Shaping a minibinder against a helix-turn-helix domain protein

The target was an HTH (helix-turn-helix) DNA binding domain-containing protein from Hyphomicrobiales, and the sequence used may be just one domain of it. Its binding site spanned helices and loops, mixing exposed hydrophobic side chains with small polar residues and several arginines.

Target sequence: MRDHDRWMVARDALLLKVRGRRESSSLPRLVDLVLARALVSAGTIADELGVTPRAAQTLVADLGLRELTGRERYRAWGIL

The starting binder, 69 residues long, met this site with two helices: SESKAEQKERIQRFLQRAADKLYHELLASDPPKPGMSGEDKARREREAREAAQLAADRYQEFANALIDQ

Structure prediction before any mutation:
């Protein structure tokens, strides 16, 4: 299975998850950001989406993104 | 035509670039406090770099598992 096929499946799953969400234009933007960057911090999400770092962490939880560092400080998320 | 090893290496190079970017983003979102010692500043930078590398390594583990399927 090629790398780009796995990315396409992950992308499509995330896009489906945000489909029909009426109130948050931020969630589709978060999907775009994660697909473009692979690894993002709460601060980067907050800056790019114009939300607080706390709201950014709520958004990643809503998408079911996995926290990758296992740390309390310096946390990061990705689509895998 | 690309082998599994070649796919893993290509992703690794991409993730190292992503980890470098993440490192700088982590530092930017945690600015040094006024009066922080040089030792504490160095620890901050070391911990942020370590966290960025852990994230890249974890991503690589998942990618490798998918490639090996």
């Amino acid at each position: 299975m090629r790398d780009h096929d796995r990315w396409m499946v992950a992308r499509d799953a995330l896009l489906l998850k945000v489909r029909g969400r009426r109130e948050s234009s931020s969630l589709p933007r978060l999907v775009d950001l994660v697909l473009a960057r692979a690894l993002v911090s709460a601060g980067t999400i907050a800056d790019e989406l114009g939300v607080t770092p706390r709201a950014a962490q709520t958004l990643v939880a809503d998408l079911g993104l996995r926290e990758l560092t296992g740390r309390e400080r310096y946390r990061a998320w990705g689509i895998l | 035509s690309e082998s599994k090893a070649e796919q893993k290496e290509r992703i690794q190079r991409f993730l190292q670039r992503a980890a470098d970017k993440l490192y700088h983003e982590l530092l930017a979102s945690d600015p040094p406090k006024p009066g922080m010692s040089g030792e504490d500043k160095a620890r901050r930078e070391r911990e942020a770099r370590e966290a960025a590398q852990l994230a890249a390594d974890r991503y690589q583990e998942f990618a490798n598992a998918l490639i090996d399927q």

All structures and outcomes here came from computational predictions of the interface, and none was measured.

Design 1 made the binder replacements L26→F and S29→D, and predicted binding was enhanced. Both sat near the end of the first helix. L26 had rested against target Y74, while the larger phenylalanine also reached S41, R75 and A76. S29 had only grazed target G43, whereas aspartate hydrogen bonded to that backbone and to target S41. Either change could have helped, and both were carried forward as the running best.

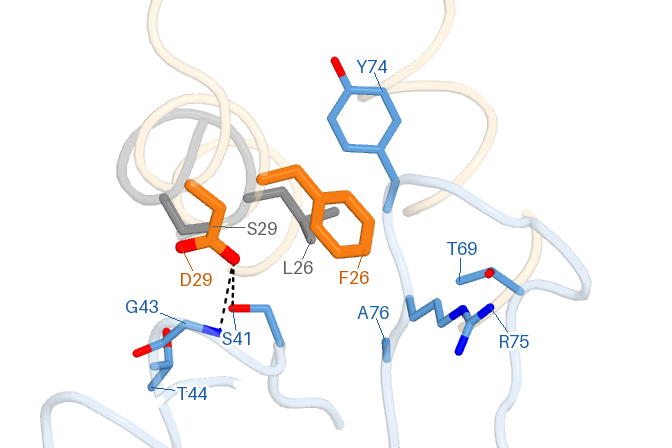
L26→F and S29→D near target S41, G43 and Y74, with old side chains gray, new ones orange and target residues blue. Each close-up shows one of several predicted models, with close polar atoms joined by dashes; some don't hold up in repeat predictions, and the text doesn't count them.

For design 2, with A18→I and F62→M, predicted affinity stayed level with the running best. In the first helix, isoleucine settled against target A38 and L39, which alanine had hardly reached. In the second, methionine gave up the ring's contacts with target L68 and L80 and only brushed R66. A gain may have offset a loss, and neither replacement was kept.

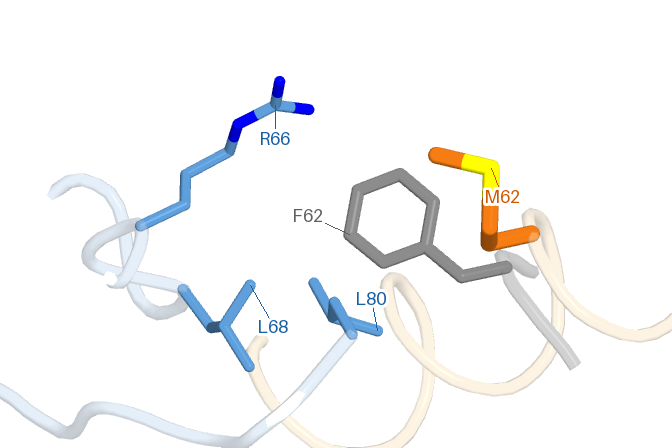
F62→M beside target R66, L68 and L80.

With E25→D, F26→L and F62→D in design 3, modelled binding stayed put. The shorter D25 held its hydrogen bond to target T44 but lost the links to R37 and S41. L26 touched only target Y74, and D62 only target L80. New packing elsewhere, including binder F14 against target W7, may have compensated. The running best stood.

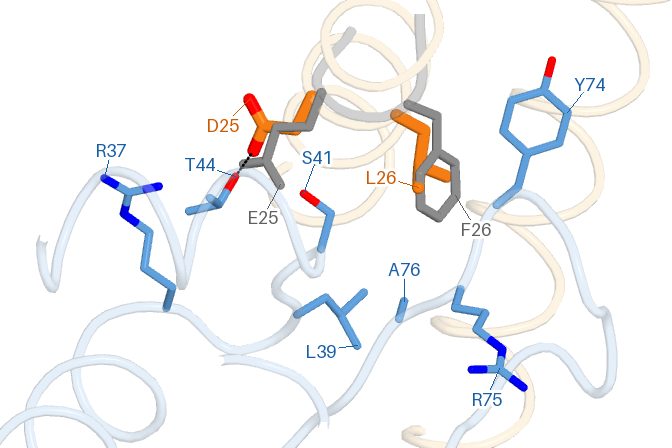
E25→D and F26→L near target R37, S41, T44 and Y74.

Carrying A18→Q and F62→N, design 4 was predicted to bind better than the running best. Glutamine merely skimmed target R37, A38 and L39. Asparagine stayed against target L80 and added hydrogen bonds to its backbone and to R66, which a phenyl ring cannot make. Binder R58 also gained a hydrogen bond to the backbone of target L68. These polar contacts offered a plausible explanation, though neither replacement was tested alone. Both joined the running best.

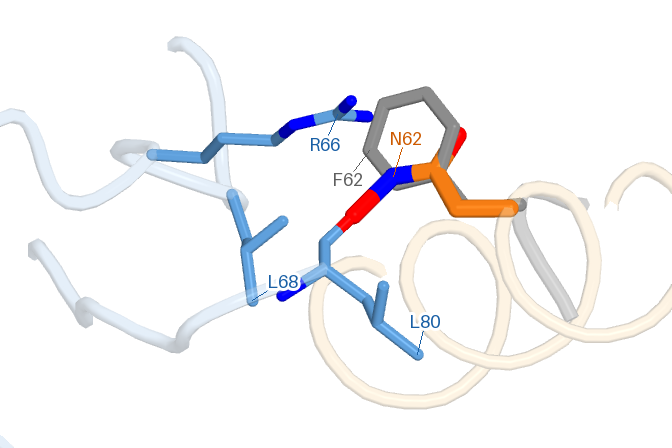
F62→N beside target R66, L68 and L80.

Design 5 combined L15→Y, L22→V and R58→S, and computed binding was greatly diminished. In the first helix, L22 had lain across target L39, V40, S41 and A76, but the shorter valine reached only V40. Tyrosine at 15 traded target L39 for A38, while serine at 58 preserved the contacts with target L68. Taking both leucines off target L39 was a likely cause, and the design was dropped.

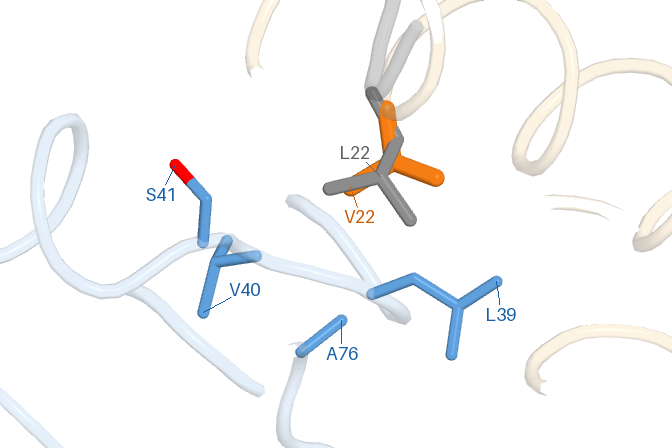
L22→V among target L39, V40, S41 and A76.

For design 6, with S1→I and A55→W, predicted affinity fell sharply. Position 1 had no lasting target contact in either form. In the second helix, A55 had touched target L68, and tryptophan extended to L39 and A76 as well. However, binder L22 lost hold of target V40 and S41. The bulky ring probably disturbed an already close fit, and the pair was discarded.

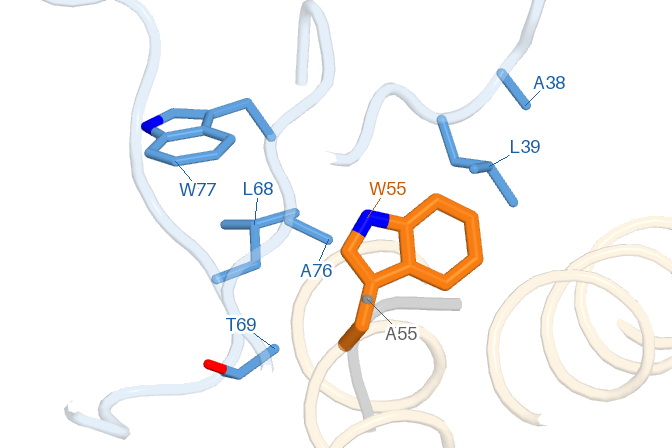
A55→W near target L39, L68 and A76.

With A51→R and A55→Q in design 7, modelled binding went far down. A51 had nestled against target T69 and Y74, and A55 against target L68. Neither longer side chain found a stable partner, and the binder adopted a different pose. This face of the second helix seemed to need small residues to lie close to the target, and both alanines stayed.

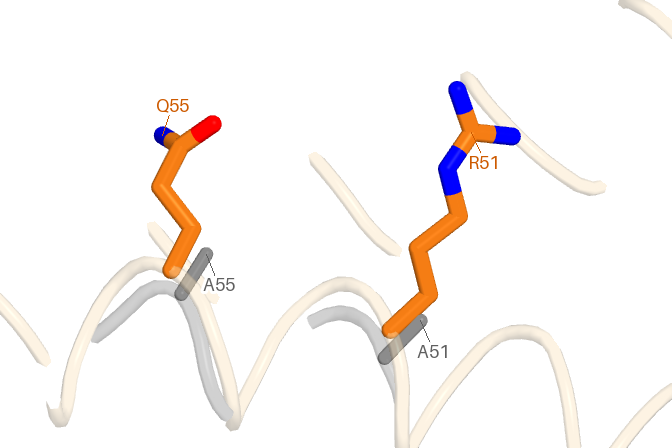
A51→R and A55→Q, with the old binder laid onto the new pose and no target residue near enough to draw.

Carrying E25→D and Y59→H, design 8 was essentially unchanged in predicted binding. Aspartate retained the salt bridge to target R37 and the hydrogen bond to T44. In the second helix, histidine covered target A38, L39, L68 and L80 as tyrosine had, and added W7. Each apparently did much the same job as its predecessor, and the running best remained design 4.

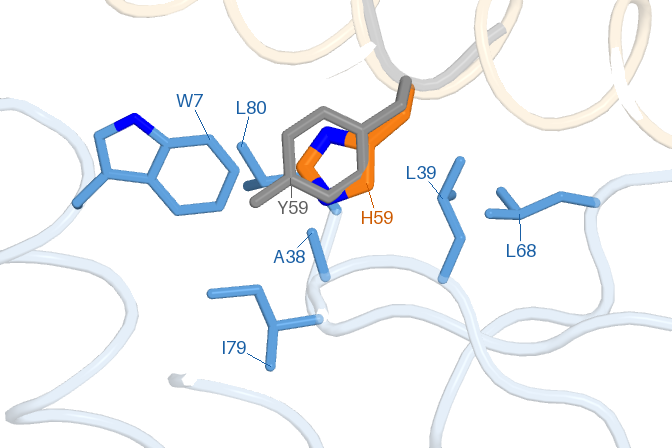
Y59→H among target W7, A38, L39, L68 and L80.

Design 9 introduced E25→L and R44→V, and computed binding was preserved. Leucine still leaned on target T44 but could neither hydrogen bond to it nor pair with R37. Position 44, in the second helix, stayed at the fringe of target Y74, with valine also grazing R73. The salt bridge from position 25 thus looked dispensable, but neither replacement was adopted.

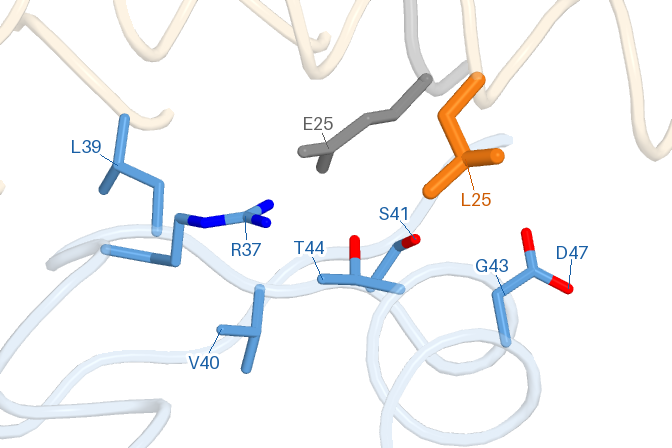
E25→L near target R37, S41 and T44.

For design 10, with S1→V and F26→L, expected affinity held level. Position 1 again made no steady contact. Leucine kept only target Y74 from the ring's broader footprint, while binder D29 regained a hydrogen bond to the target G43 backbone that had lapsed in design 4. Phenylalanine appeared unnecessary here, hinting that D29 had mattered more in design 1. The running best retained F26.

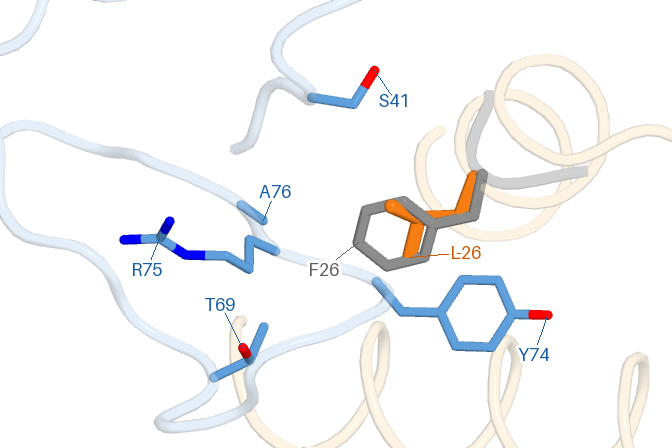
F26→L beside target S41, Y74, R75 and A76.

With L22→N and D30→V in design 11, predicted binding went down. Asparagine touched target L39 and hydrogen bonded to its backbone, but let go of V40, S41 and A76. In the binder's connecting loop, valine contacted target R73 and Y74 without aspartate's salt bridge or hydrogen bond. Either loss could have hurt, and the thinner packing at 22 echoed design 5. Neither change was kept.

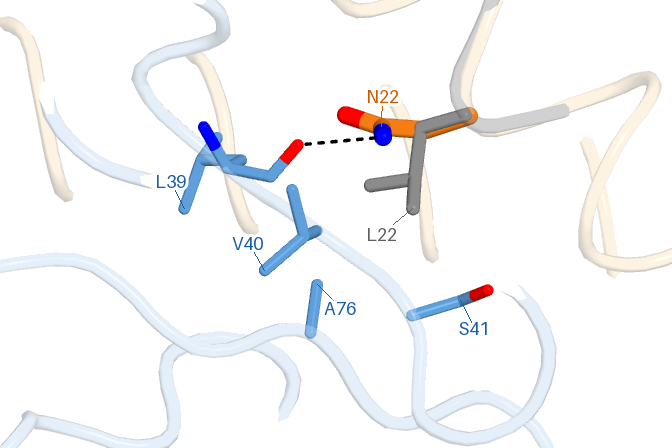
L22→N among target L39, V40, S41 and A76.

Carrying R10→V and Q69→L, design 12 was modelled to bind about as well as the running best. R10, in the first helix, had no consistent target partner by then, and valine found none. The terminal leucine hydrogen bonded to target R6 through its own backbone, an interaction needing no particular side chain. The pair was set aside.

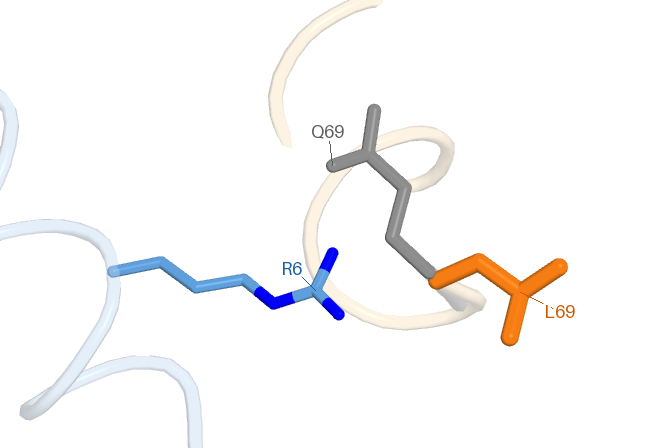
Q69→L next to target R6.

Design 13 brought together Q7→L, E25→D and Q69→M, and predicted binding was enhanced. Early in the first helix, leucine lay against target D3, where glutamine had made no lasting contact. D25 maintained the links to target R37 and T44, and M69 lost glutamine's faint touch on target R6. Binder K21 now packed against target R37 without their positive charges sitting close. That shift had also accompanied E25→D in design 8 with no net benefit, so L7 was a plausible but unproven contributor. All three entered the running best.

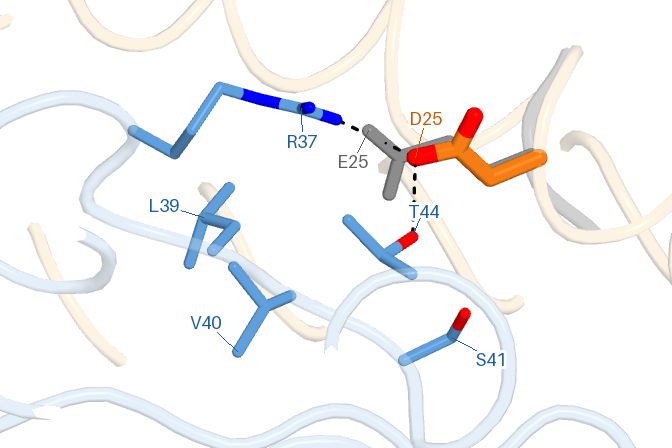
E25→D near target R37, S41 and T44.

For design 14, with L54→K and N62→R, computed affinity stayed level. Lysine rested on target T69 as leucine had, presumably using its hydrocarbon stem. Arginine conserved the hydrogen bond to the target L80 backbone, but exchanged the one to R66 for packing that brought like charges together. Added contacts from binder A51 and A55 may have balanced this. The running best did not change.

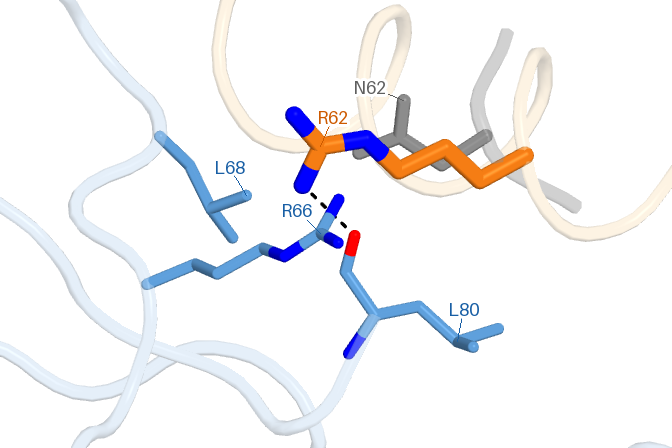
N62→R beside target R66, L68 and L80.

With N62→R and L66→Y in design 15, modelled binding held steady. Arginine behaved as before. Near the end of the second helix, L66 had only brushed target W7 and L80, while Y66 sat against L80 and used its backbone to hydrogen bond to target R6. The extra contacts brought no clear advantage, and neither replacement was retained.

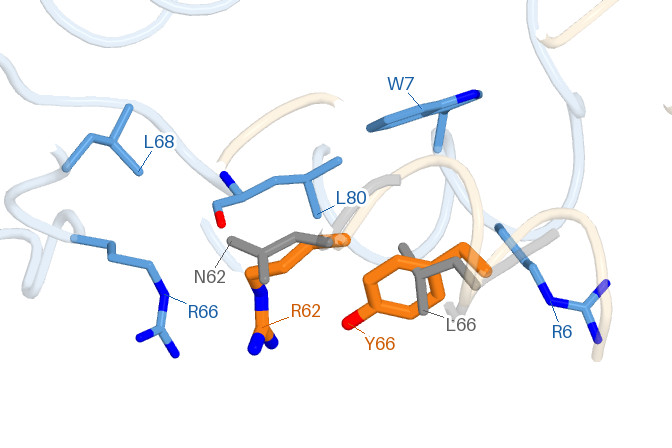
N62→R and L66→Y near target R6, W7, R66 and L80.

Carrying A48→F and A63→W in the second helix, design 16 was impaired in predicted binding. Phenylalanine touched target Y74, just as alanine had. Tryptophan engaged target W7 and L80, where A63 had scarcely reached L80. Meanwhile, binder E50 lost its salt bridge to target R71. The added bulk may have nudged the helix, though the contacts did not reveal which replacement was responsible.

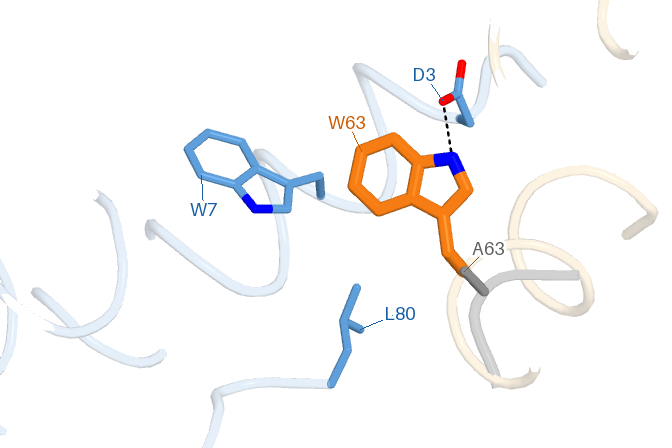
A63→W near target D3, W7 and L80.

The best overall was design 13, predicted to bind far better than the start. It carried Q7→L, A18→Q, E25→D, L26→F, S29→D, F62→N and Q69→M.

Final sequence: SESKAELKERIQRFLQRQADKLYHDFLADDPPKPGMSGEDKARREREAREAAQLAADRYQENANALIDM

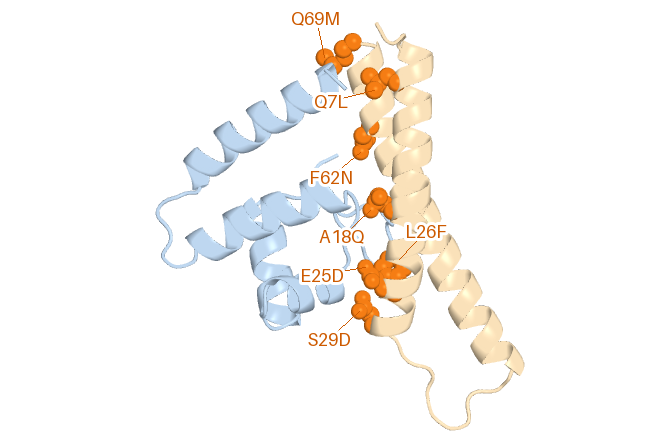
The whole final complex, with the target pale blue, the binder pale orange and side chains that differ from the start as orange spheres.

The predictions favored a hydrophobic center, with binder L15 and L22 over the target loop around L39 and a ring at 59, either tyrosine or histidine, spanning target A38, L39, L68 and L80. Alongside these, they favored alanine at binder positions 51 and 55, where the second helix approached the target closely.

Around that center, the favored design placed D29 by target S41, D30 by target R73 and Y74, E50 by target R71, and L7 against target D3. Binder position 62 did well with a side chain able to hydrogen bond to the target L80 backbone, whether asparagine or arginine. Position 25 accepted either acid or leucine, and 26 accepted leucine or phenylalanine. The changes to avoid, each seen only in combination with others, were shorter or polar residues at 22, tyrosine at 15, loss of the acid at 30, and added bulk at 48, 63 and especially 51 and 55.